The target is an RNA polymerase sigma factor from Bacteroidota, possibly a single domain of it.

Target sequence: MNEEKLVILLKAHERRAFAHLYDQYGAALYGVILRVVKAPEVAQEVLQDSFVKIWKNMDSYDPAKGSLFTWILQIARNTAIDKIRSKEYKESVLTNPIALNHSDAQKVIRSPVEYTGLESIVENLKPTLREIIDLIYFQGYTHVEAAEALALPLGTVKTRVKIAIRELRKLISN

Starting minibinder: QKFRYNFSQLFQQFKLFRQIFPDEFGGLSDDDLRELAQKLLDEHKESDEVVVDTFEELYEKLLELVNQ

All structures and binding outcomes here are computed predictions, not laboratory measurements.

The first trial makes I20W and Y59E in the binder, whose Ile20 rests against target Phe18 and Trp55 and whose Tyr59 lies along target Arg15. The modelled interaction gets much weaker. No reliable placement emerges; crowding by tryptophan or loss of the tyrosine ring could be responsible.

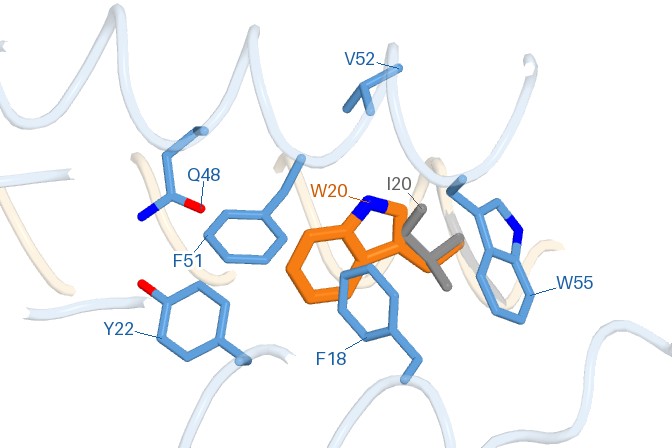
I20W overlaid on the earlier pose near target Phe18 and Trp55, with the old side chain gray, the new one orange and target residues blue. Dashes in these pictures mark polar contacts in a single prediction; only those that persist from model to model count as bonds in the text.

Trial 2, Q13M, replaces a glutamine in the binder's first helix that hydrogen-bonds to target Tyr22 and Gln48. This weakens the modelled interaction and leaves the pose uncertain. Methionine has similar reach but no amide, so it probably cannot replace those bonds.

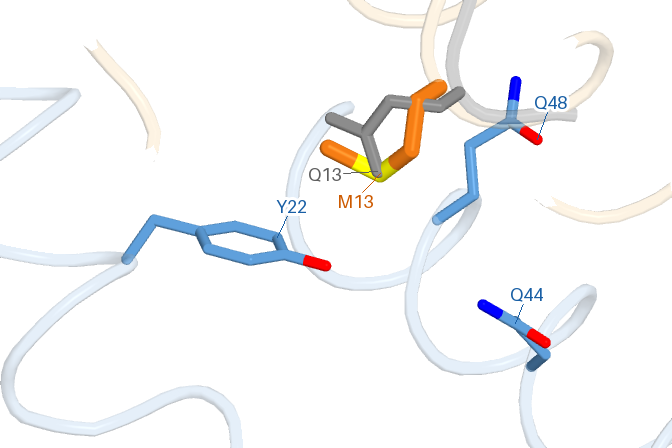
Q13M beside target Tyr22, Gln44 and Gln48.

Trial 3 combines L16W and F55A. Binder Leu16 touches target Phe18, Tyr22 and Gln48, while binder Phe55 covers target Phe18, Ala19 and Tyr22. The modelled interaction is far weaker, with no dependable pose. Tryptophan may overfill this patch, or alanine may leave it uncovered.

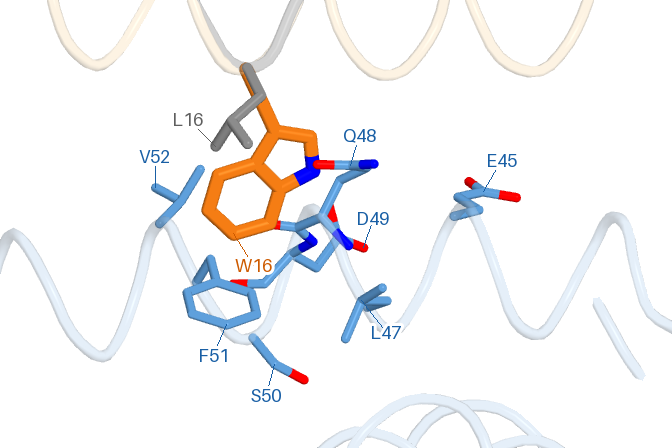
L16W overlaid on the earlier pose, near target Gln48, Phe51 and Val52.

In trial 4, I20H alone changes the first-helix isoleucine that meets target Phe18 and Trp55. The modelled interaction weakens sharply. New contacts cannot be assigned, but a polar ring is probably a poor match for this hydrophobic surface.

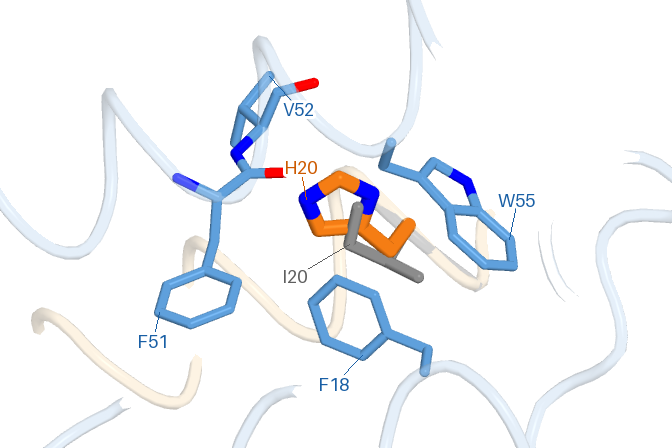
I20H overlaid on the earlier pose, near target Phe18, Val52 and Trp55.

Trial 5 pairs T54K, at a loop residue grazing target Asp23, with E56Y, at a third-helix glutamate salt-bridged to target Arg15. The result is a much weaker modelled interaction and an unresolved pose. Both edits make the binder more positive, which may be unwelcome near the target's arginines.

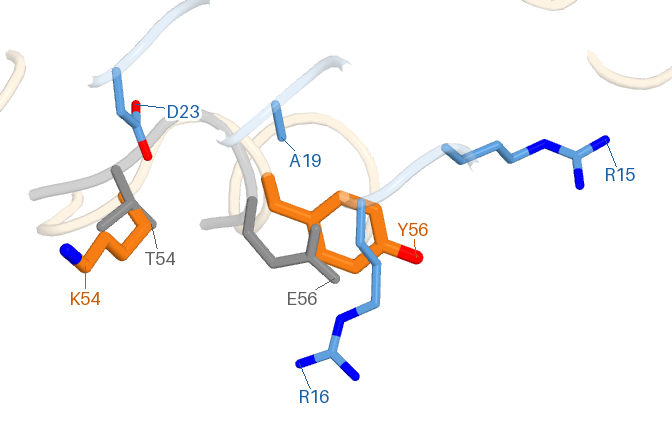
E56Y and T54K with target Arg15, Arg16, Ala19 and Asp23.

Trial 6 makes Y5I in the binder's first strand, where tyrosine leans on target Pro112. The modelled interaction loses a great deal of strength, and placement becomes unreliable. Aromatic rings stack well on proline, and branched isoleucine likely cannot offer the same flat face.

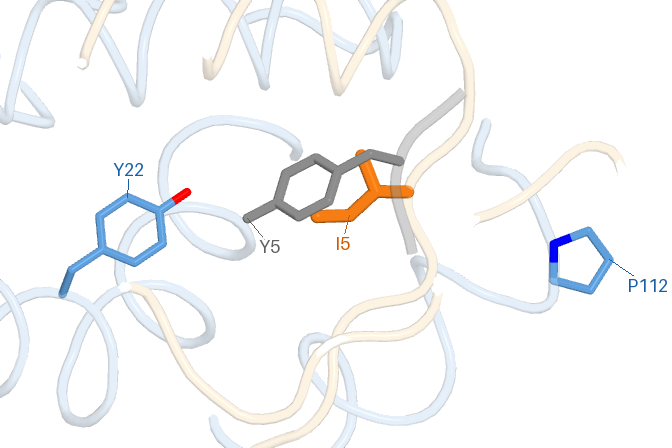
Y5I near target Tyr22 and Pro112.

Trial 7, S8Y, alters a first-helix serine with no consistent target contact. The modelled interaction gets weaker. With no old contact to lose and no trustworthy new pose, the cause is unclear.

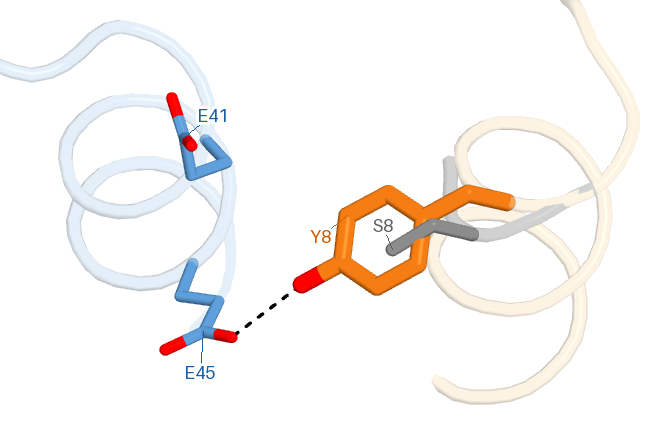
S8Y with target Glu41 and Glu45.

Trial 8 makes L16I and I20F, a helical turn apart, where the original side chains together cover target Phe18, Tyr22, Gln48 and Trp55. A far weaker modelled interaction follows, without a settled pose. Both replacements are hydrophobic, suggesting that shape matters at one or both positions.

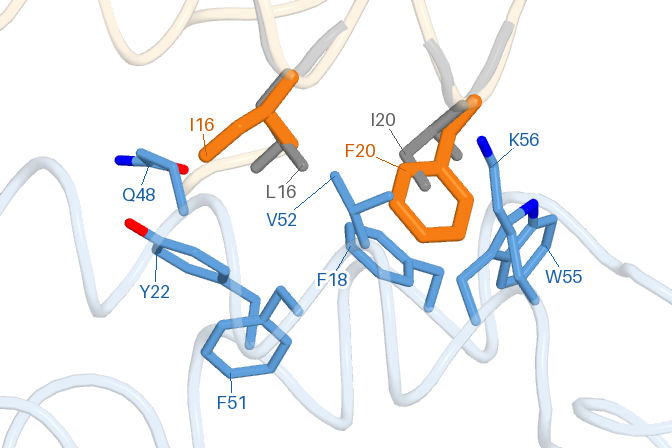
I20F and L16I overlaid on the earlier pose, near target Phe18, Tyr22, Gln48 and Trp55.

Trial 9 brings F3Y and Q9E. Binder Phe3, on the first strand, sits against target Tyr22, Asp23 and Val113; binder Gln9 only brushes target Gln44 and the loop from Arg110 to Pro112. The modelled interaction gets much stronger, and both edits are carried forward. Binder Tyr3 still meets target Tyr22 and Val113 and now hydrogen-bonds to Asp23. Binder Glu9 settles against target Pro112, while binder Leu16 loses touch with target Phe18. The added hydroxyl is a plausible cause, though this trial cannot separate the edits.

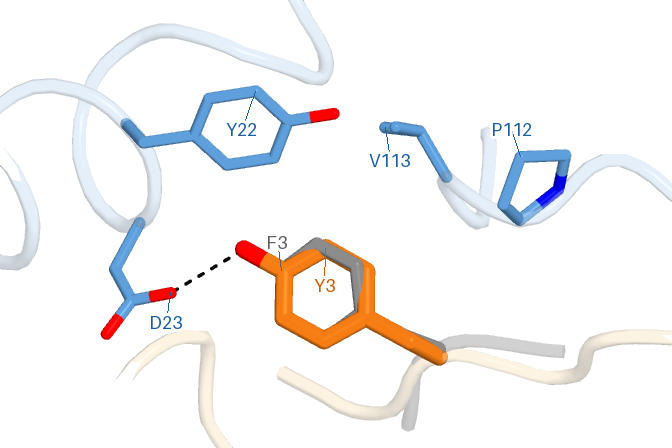
F3Y among target Tyr22, Asp23, Pro112 and Val113.

Trial 10 adds N6Y and F55L. Binder Asn6, in a loop, skims target Arg110, and binder Phe55, in the third helix, lies on target Phe18, Ala19 and Tyr22. Against the best design so far, the modelled interaction is much weaker. The pose is uncertain; leucine may cover the patch less fully, or tyrosine may disturb the loop.

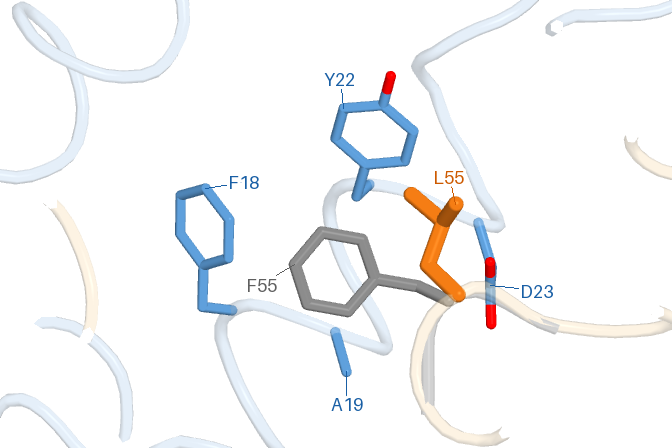
F55L overlaid on the earlier pose, near target Phe18, Ala19, Tyr22 and Asp23.

Trial 11, Q19R, changes a first-helix glutamine that touches target Val52. The modelled interaction strengthens, and the edit is kept. Binder Arg19 retains that contact and forms a salt bridge with target Asp49, so it probably helps by combining a long nonpolar stem with a complementary charge.

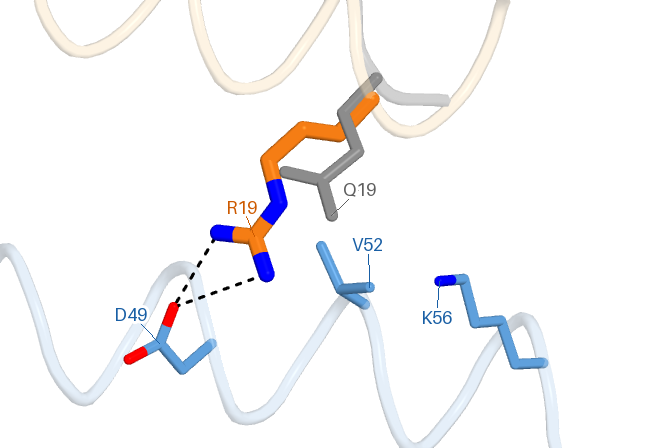
Q19R beside target Asp49, Val52 and Lys56.

Trial 12 makes Y3F. In the best design so far, binder Tyr3 contacts target Tyr22, Asp23 and Pro112, with a hydrogen bond to Asp23. The modelled interaction becomes far weaker. The phenylalanine rests on target Val113 instead, and binder Phe21 gains contact with target Phe18. Only the hydroxyl is removed, which supports its hydrogen bond as a major source of the gain in trial 9.

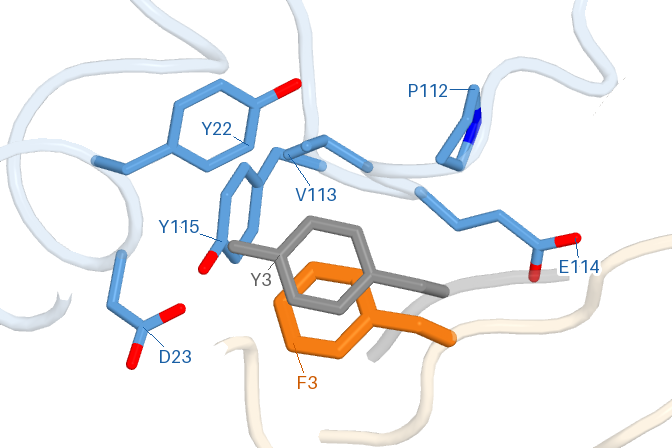
Y3F with target Tyr22, Asp23, Pro112 and Val113.

Trial 13 combines R19V and T54S. Binder Arg19 engages target Asp49 and Val52, while binder Thr54 just reaches target Asp23. The modelled interaction weakens greatly, leaving no credible pose. Valine's inability to form the salt bridge is a likely factor, although the loop edit may contribute.

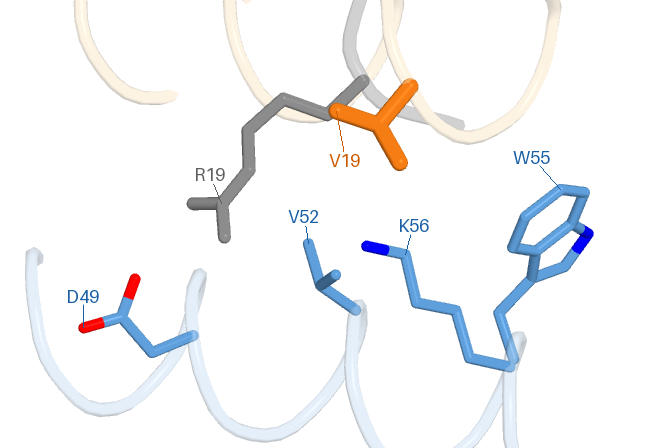
R19V near target Asp49, Val52, Trp55 and Lys56.

Trial 14, E9W, replaces the first-helix glutamate now lying against target Arg110. The modelled interaction is about as strong as before, and the edit is not kept. Tryptophan touches target Gln44 and Pro112, apparently trading the old contact for others of similar worth.

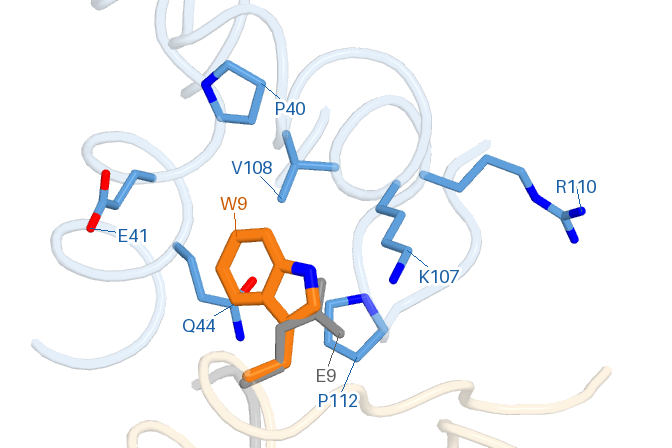
E9W with target Gln44, Arg110 and Pro112.

Trial 15 makes Y3W and E56Q, changing the tyrosine bonded to target Asp23 and the glutamate now salt-bridged to target Arg15 and Arg16. The modelled interaction comes out much weaker, and the binder cannot be placed reliably. The missing hydroxyl, the larger ring or the lost charge could each account for it.

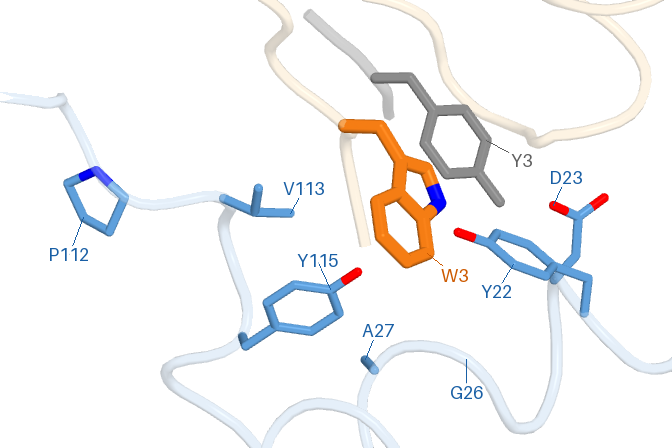
Y3W near target Tyr22, Asp23, Pro112 and Val113.

In trial 16, S8Q replaces the binder serine that makes no lasting contact with the target. The modelled interaction is essentially unchanged, so serine stays. Glutamine finds no steady partner either. Alongside trial 7, this suggests that the position accepts a flexible polar side chain more readily than a bulky ring.

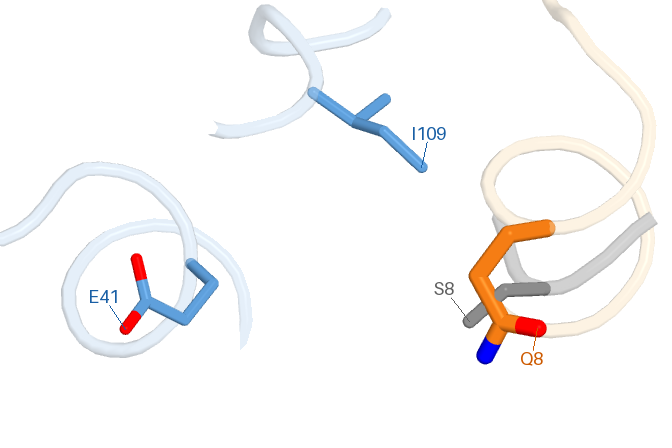
S8Q with target Glu41 and Ile109.

Trial 17, Y59T, shortens the third-helix side chain that lies along target Arg15. This makes the modelled interaction far weaker. Threonine scarcely reaches the arginine, binder Glu56 loses its salt bridge to it, and binder Leu16 leaves target Tyr22. Binder Glu24 now pairs with that arginine, and binder Phe21 meets target Phe18 and Trp55, evidently without compensating. The tyrosine ring may hold the arginine in position for binder Glu56, which would also fit trial 1.

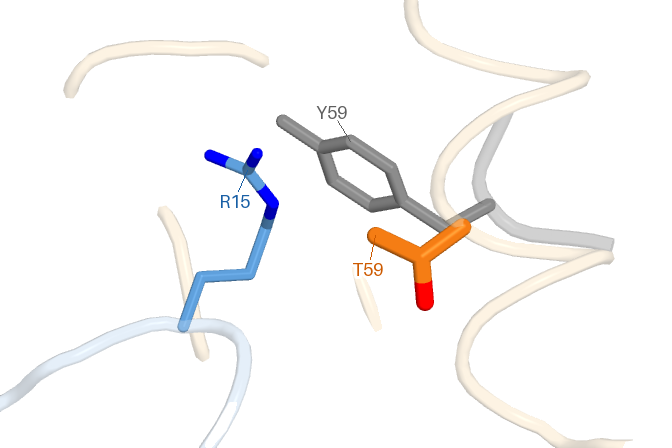
Y59T beside target Arg15.

Trial 18 makes H44Q in a binder loop with no regular target contact. The modelled interaction gets much weaker. Glutamine makes no steady contact either, yet the pose shifts and binder Tyr3 loses target Tyr22 and Asp23, hydrogen bond included. Local contacts do not explain this; an indirect effect on the binder's fold is possible.

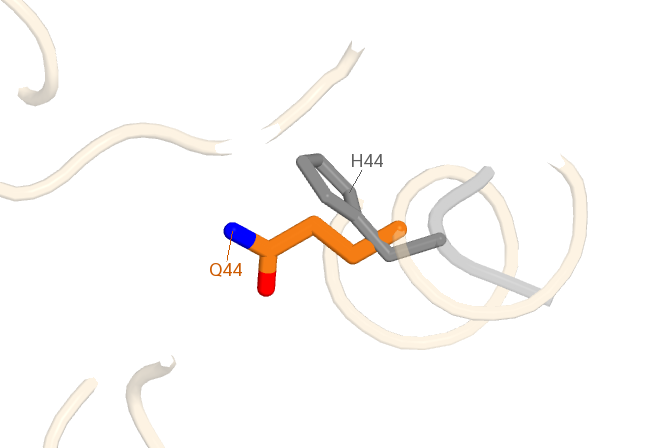
H44Q with the old binder overlaid on the new pose and no target residue close enough to draw.

The best design overall comes from trial 11 and carries F3Y, Q9E and Q19R. Its modelled interaction is much stronger than the starting design's, and its interface is predicted with confidence.

Final sequence: QKYRYNFSELFQQFKLFRRIFPDEFGGLSDDDLRELAQKLLDEHKESDEVVVDTFEELYEKLLELVNQ

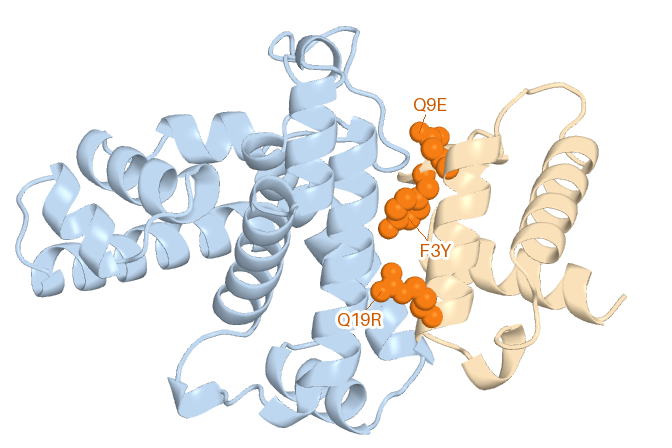
The final complex, with the target pale blue, the binder pale orange and the side chains changed by F3Y, Q9E and Q19R as orange spheres.

For this target, the predictions favor a closely fitted hydrophobic center bordered by matched polar groups. Binder Leu16, Ile20 and Phe55 cover the target surface formed by Phe18, Ala19, Tyr22, Val52 and Trp55. Every variant changing them weakens predicted binding, although only I20H is tested alone.

Around that center, the predictions favor tyrosine at binder position 3 to hydrogen-bond with target Asp23, an aromatic ring at 5 against target Pro112, glutamine at 13 for target Tyr22, and arginine at 19 for target Asp49. Target Arg15 and Arg16 appear best served by an acidic residue at binder position 56, with tyrosine at 59 lying along the former.

Binder positions 8 and 9 allow some variation, accepting glutamine and tryptophan respectively without predicted gain. The predictions argue against adding bulk or polarity to the center, removing the hydroxyl at position 3, placing a large ring at 8, or assuming that a residue without target contacts, such as binder His44, is free to change.